Designing a minibinder against galectin

The target is a galectin, with this sequence: MAASSRSQTMMGPPTFNPPVPFTTKLHGGLTARRTIIIKGYVLPTAKSFAINFKVGSSGDLALHINPRMGEGAVVRNTCVRGSWGSEERKIAHNPFGPGQFFDLSIRCGTDRFKVYNNGQHLFDYSHRLPAFQTVDTLEINGDVTLSYVQV

The starting minibinder has this sequence: LKYRPKKPLEQMTEAERDEYQYLEDNIIYDDYLLKKAKAGGMASLTPIEQAFYRQLIRHLAAQ

Every structure described here, and every gain, loss or neutral result, is computed rather than measured.

Trial 1 makes two mutations in the binder, Y22→F and E49→Q. On helix 1, Y22 hydrogen-bonds to target D103 and rests against D103, N118 and G119. On helix 2, E49 hydrogen-bonds to target N17. The pair is predicted to be very damaging, so the starting design remains the running best. F22 keeps the packing but has no hydroxyl to bond with, and Q49 only grazes N17. Either lost hydrogen bond could contribute.

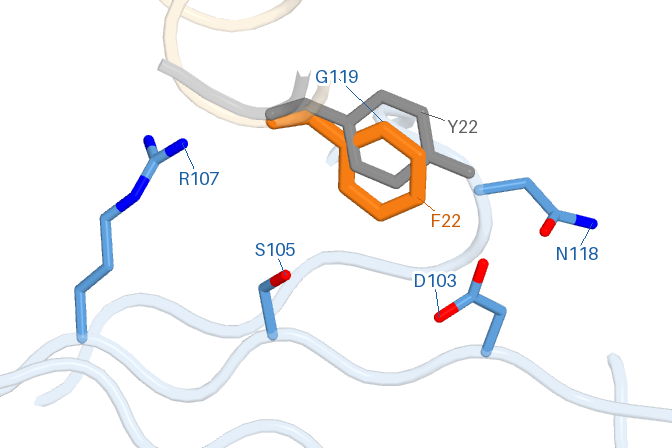
Y22→F near target D103, N118 and G119, with the old side chain gray, the new one orange and target residues blue. The close-ups each come from a single predicted structure, whose polar contacts are dashed; the discussion ignores those that don't recur across predictions.

Trial 2 combines E14→Y and Y29→G on helix 1. E14 forms a salt bridge with target K114, while Y29 lies against target F16, K39 and Y148 and hydrogen-bonds to S147. The result is a large predicted loss. The binder can no longer be placed reliably on the target. Glycine removes a broad contact surface and may loosen the helix, though its effect cannot be separated from that of Y14.

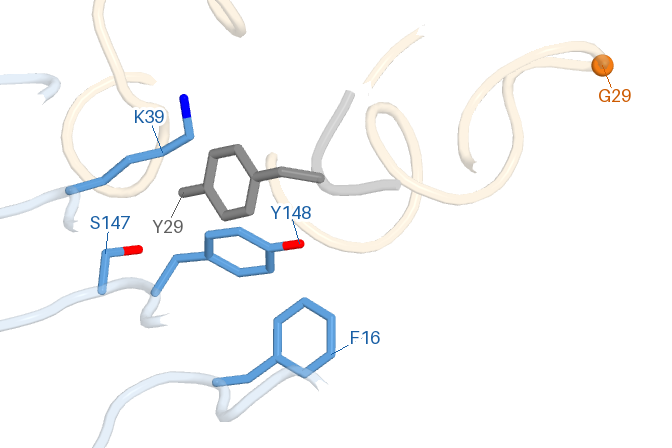
Y29→G, overlaid on the earlier pose, with target F16, K39, S147 and Y148.

Trial 3 tests E49→A alone, replacing the glutamate that bonds to target N17. This is predicted to be harmful. Alanine makes no lasting contact with the target, which suggests that the polar link to the N17 loop is worth keeping.

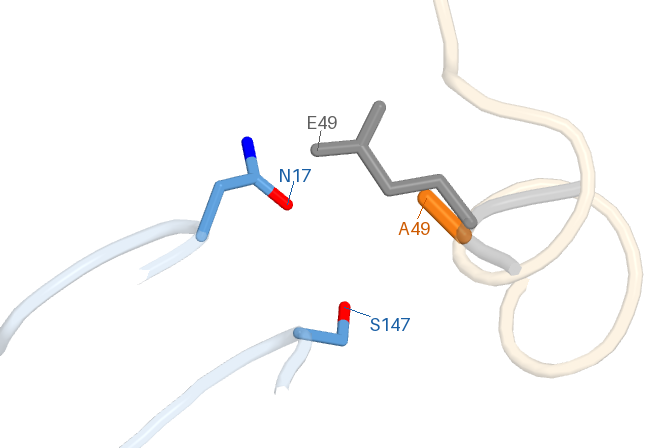
E49→A with target N17 and S147.

Trial 4 introduces Y22→E and D25→P. Y22 sits against target D103, N118 and G119, and D25 against target I37. The variant is a far poorer predicted binder. Its pose shifts: E22 pairs with target R107, and P25 meets I37, Y148 and Q150. Binder D18 leaves R107 and Y116 for target R33, and binder Q21 also loses R107. Proline may distort the helix here, and the new contacts apparently fail to compensate.

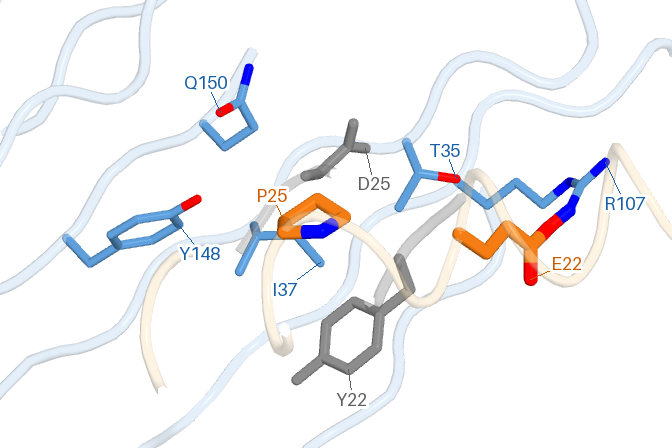
Y22→E and D25→P with target I37, R107, Y148 and Q150, the old binder overlaid on the new pose.

Trial 5 makes Y22→D by itself, removing the ring and its hydrogen bond to target D103. The mutation is predicted to be tolerated, but without a gain it is not kept. D22 touches only target G119. The tyrosine thus seems dispensable, hinting that the partner mutations mattered in trials 1 and 4, although different replacements at position 22 need not behave alike.

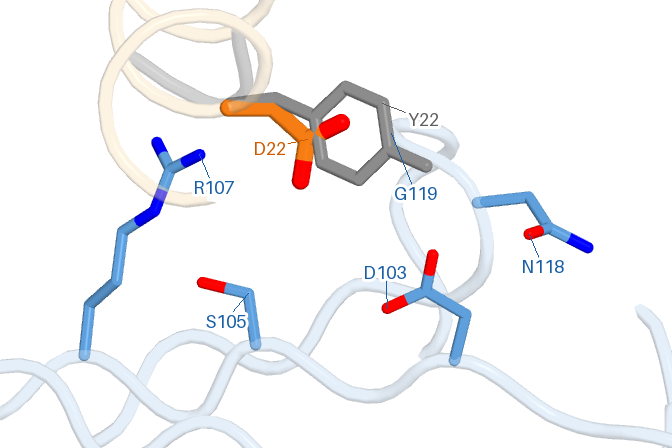
Y22→D with target D103, N118 and G119.

Trial 6 pairs E49→A with Q55→F on helix 2. E49 bonds to target N17, and Q55 lightly brushes target D103 and N118. A large predicted loss follows. Neither new side chain holds a contact, and binder I48 loses touch with target S147. Since E49→A alone costs less, phenylalanine probably adds to the damage, perhaps because it suits these polar neighbors poorly.

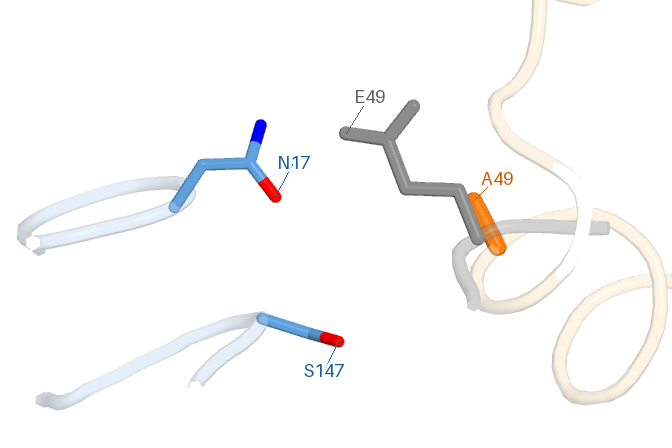
E49→A with target N17 and S147.

Trial 7 makes I48→L and A51→S. I48 nestles against target Y41, F101, T145 and S147, and A51 also touches F101. Together the mutations are predicted to be damaging. Leucine trades T145 for target G40, while serine scarcely reaches F101. This partly aromatic patch may prefer isoleucine's shape, alanine's nonpolar methyl group, or both.

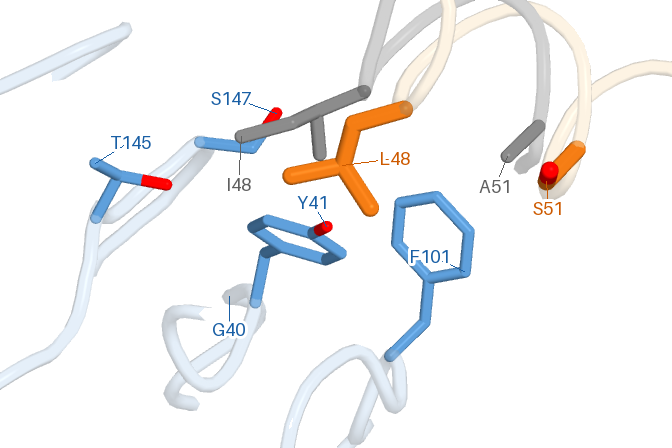
I48→L and A51→S with target G40, Y41, F101, T145 and S147.

Trial 8 tries D18→E and Q21→L. D18 forms a salt bridge with target R107 and leans on Y116, and Q21 lies against R107. The predicted effect is neutral, so neither is kept. E18 retains Y116 but loses the bridge, and L21 touches target R6 and R107. Binder D25 now pairs with both arginines, which may offset that loss.

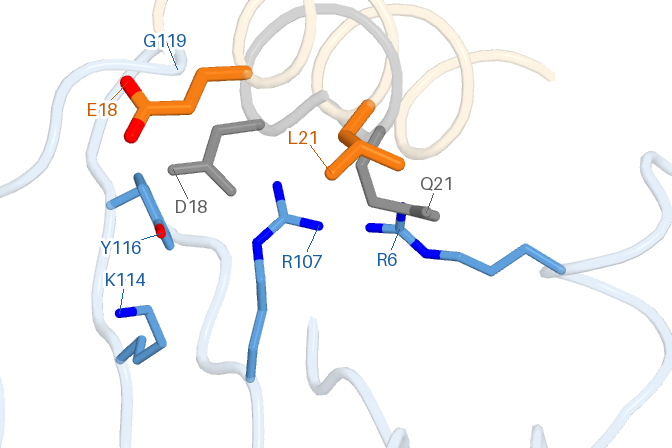
D18→E and Q21→L with target R6, R107 and Y116.

Trial 9 makes E14→F, replacing the acid that pairs with target K114. The mutation is predicted to be harmless, leaving the running best unchanged. Phenylalanine finds no stable partner, so the salt bridge seems to contribute little, as is common for charge pairs exposed to water.

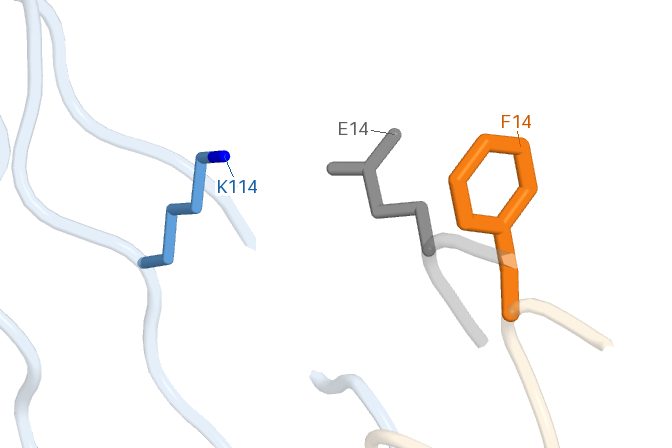
E14→F with target K114.

Trial 10 combines Q21→F and Y29→L. Q21 touches target R107, and Y29 contacts target F16, K39, S147 and Y148. Predicted binding is about the same, and the pair is set aside. In a shifted pose, F21 only skims R107, L29 keeps F16 and Y148, and binder I48 leaves target Y41, F101 and T145. New contacts from binder D25 to target R107 and binder I28 to target Q150 may compensate.

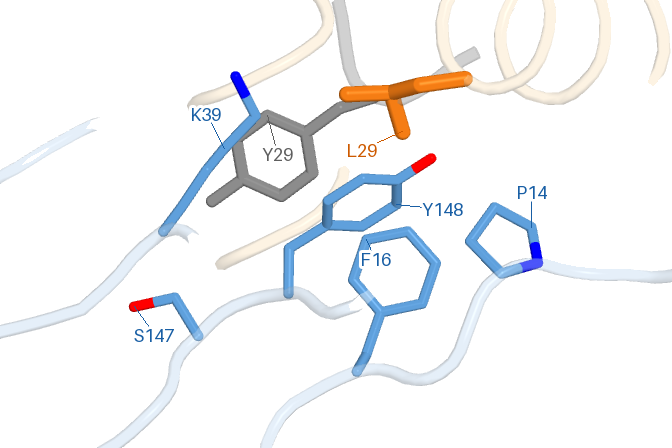
Y29→L with target F16, K39, S147 and Y148.

Trial 11 makes D18→E and F52→D. D18 contacts target R107 and Y116, while F52 rests on target K39 and D103. The pair is predicted to be tolerated, with no gain to carry forward. E18 hardly reaches Y116, and D52 has no lasting contact. The pose moves again, with binder D25 bonding to target T35 and binder Y29 making a backbone hydrogen bond with target Y148, so rearrangement may hide the cost of losing the ring.

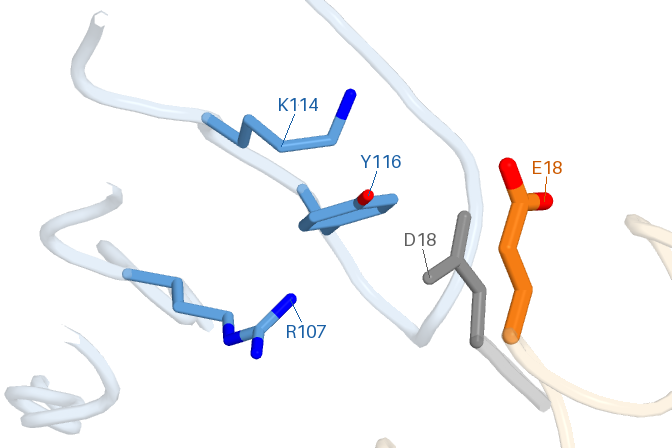
D18→E with target R107, K114 and Y116.

Trial 12 swaps the lengths of two acids with E14→D and D18→E. The originals pair with target K114 and R107, respectively. There is no clear predicted gain or loss, and the starting design stays. Both bridges disappear, but binder D25 picks up R107, suggesting that this arginine can accept an acid from more than one position.

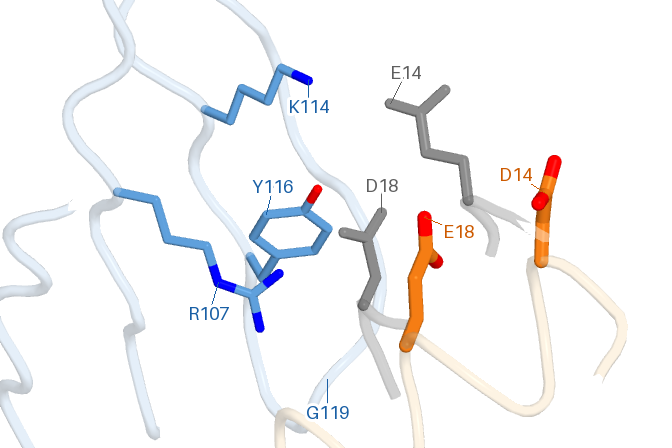
E14→D and D18→E with target R107, K114 and Y116.

Trial 13 tests Y29→W, where tyrosine lies against target F16, K39 and Y148 and bonds to S147. Tryptophan is predicted to be tolerated and is not adopted. It keeps that packing without the hydrogen bond, so hydrophobic bulk may matter more here than the hydroxyl. Binder I48 loses some packing and binder E49 loses its bond to target N17. Given trial 3, the contacts do not explain why this costs so little.

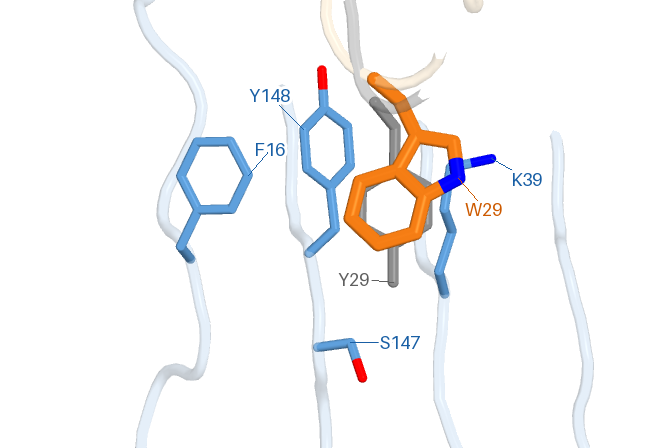
Y29→W with target F16, K39, S147 and Y148.

Trial 14 joins D18→E with E19→Y. D18 contacts target R107 and Y116, whereas E19 has no regular partner on the target. The pair is predicted to be advantageous, and both mutations enter the running best. E18 keeps the R107 bridge and adds a hydrogen bond to Y116, while Y19 brushes target N118 and G119. Earlier pairs containing D18→E were neutral, so Y19 may help, although neither mutation is tested alone.

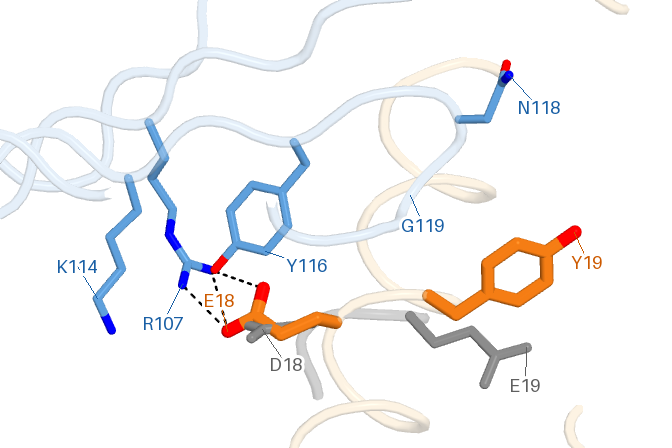
D18→E and E19→Y with target R107, Y116, N118 and G119.

Trial 15 makes I28→P in this new running best. I28, on helix 1, has only glancing contact with target P14, Y148 and Q150. The variant is a better predicted binder and is carried forward. Proline itself just grazes Y148. Farther away, binder E18 switches from target R107 to K114, binder E14 also pairs with K114, and binder Y19 settles against target G119. Proline may alter how the helix lies, but its own contacts do not explain the gain.

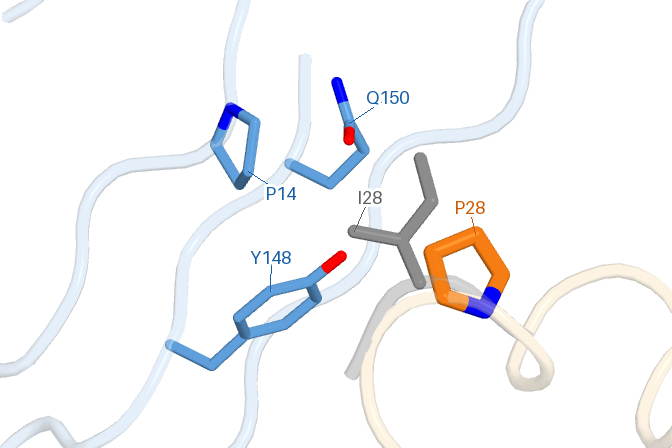
I28→P with target P14, Y148 and Q150.

Trial 16 tries E18→W and E49→N. E18 now pairs with target K114 and bonds to Y116, and E49 bonds to target N17. The combination is predicted to be harmful and is dropped. W18 lies across target S105, R107 and Y116, and N49 preserves the N17 bond, while binder Y29 loses its bond to target S147. Losing the charge at position 18 is a plausible cause, though the shorter, neutral residue at 49 may share the blame.

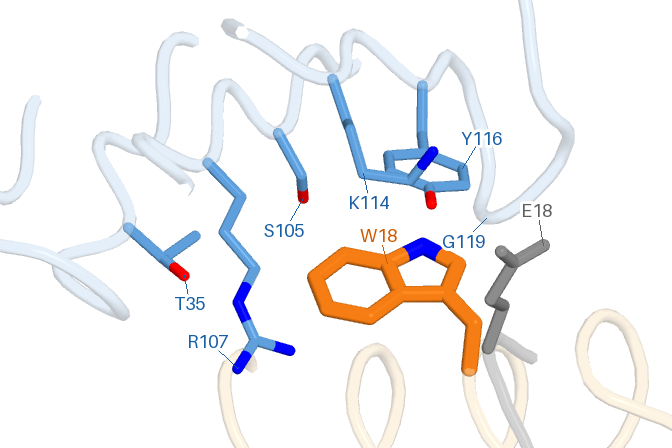
E18→W with target S105, R107, K114 and Y116.

Trial 17 combines N26→S and Q55→K. N26 hydrogen-bonds to target K39, and Q55 makes only faint contact with target D103 and N118. This brings a predicted gain, and both mutations join the running best. S26 keeps the K39 bond, while K55 forms a salt bridge with D103 and a hydrogen bond to N118. Binder E18 returns from target K114 to R107. Matching D103 with a positive charge is a likely reason, though serine may contribute too.

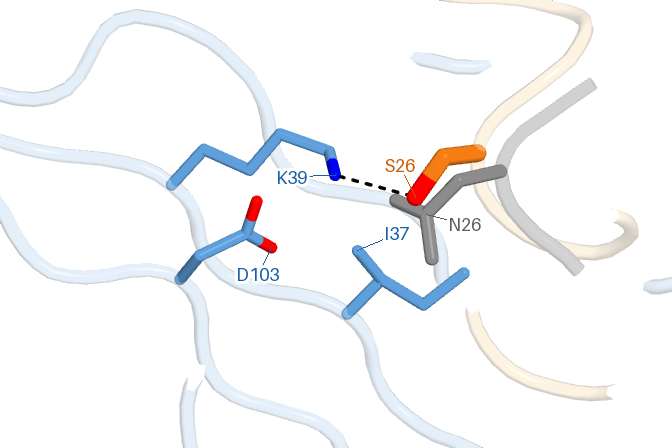
N26→S with target I37, K39 and D103.

Trial 18 makes E18→V and Y32→N. E18 pairs with target R107 and rests on Y116, and Y32 lies against target F16. The pair is predicted to be severely damaging and is discarded. No reliable pose emerges, so the new contacts are unknown. Removing a charge pair and an aromatic contact at distant points on helix 1 may leave it poorly anchored.

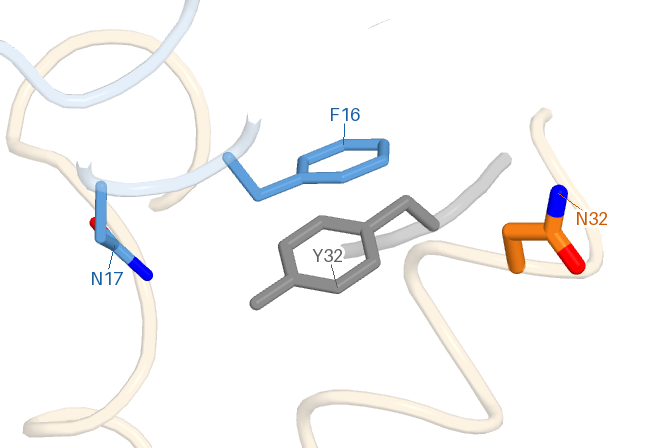
Y32→N, overlaid on the earlier pose, with target F16 and N17.

The best design overall comes from trial 17. It carries D18→E, E19→Y, N26→S, I28→P and Q55→K, has a confidently modelled interface, and is a far better predicted binder than the start.

Its sequence is: LKYRPKKPLEQMTEAEREYYQYLEDSIPYDDYLLKKAKAGGMASLTPIEQAFYRKLIRHLAAQ

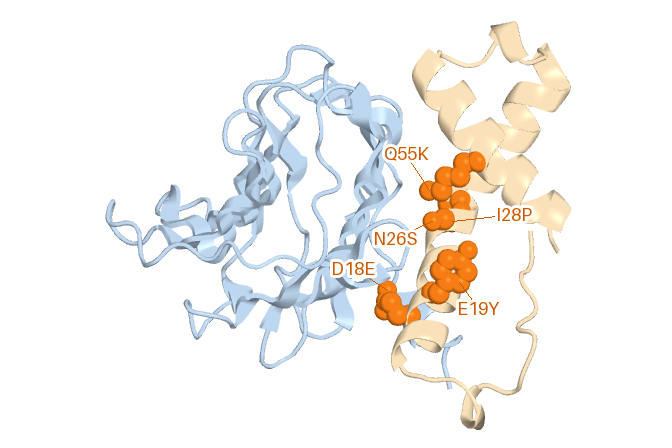
The final complex, with the target pale blue, the binder pale orange and side chains that differ from the start as orange spheres.

Against this galectin, the predictions favor nonpolar packing supported by matched charges. On binder helix 1, that means a bulky hydrophobic residue at 29 against target F16 and Y148, with Y32 also covering F16. Acids at binder positions 18 and 25 suit target R107, and a small hydrogen-bonding residue at 26 suits target K39. Proline is favored at 28, as is tyrosine at 19 together with E18. Binder E14 and Y22 make contacts, but each accepts at least one very different replacement.

On helix 2, the predictions favor keeping I48 and A51 against the target patch around F101, glutamate at 49 for target N17, and lysine at 55 for target D103 and N118. The clearest mutation to avoid is E49→A. Glycine at 29, proline at 25, phenylalanine at 55, hydrophobic residues at 18, and the polar replacements at 32 and 51 also look risky, though each appears only alongside another mutation in a poorer predicted binder.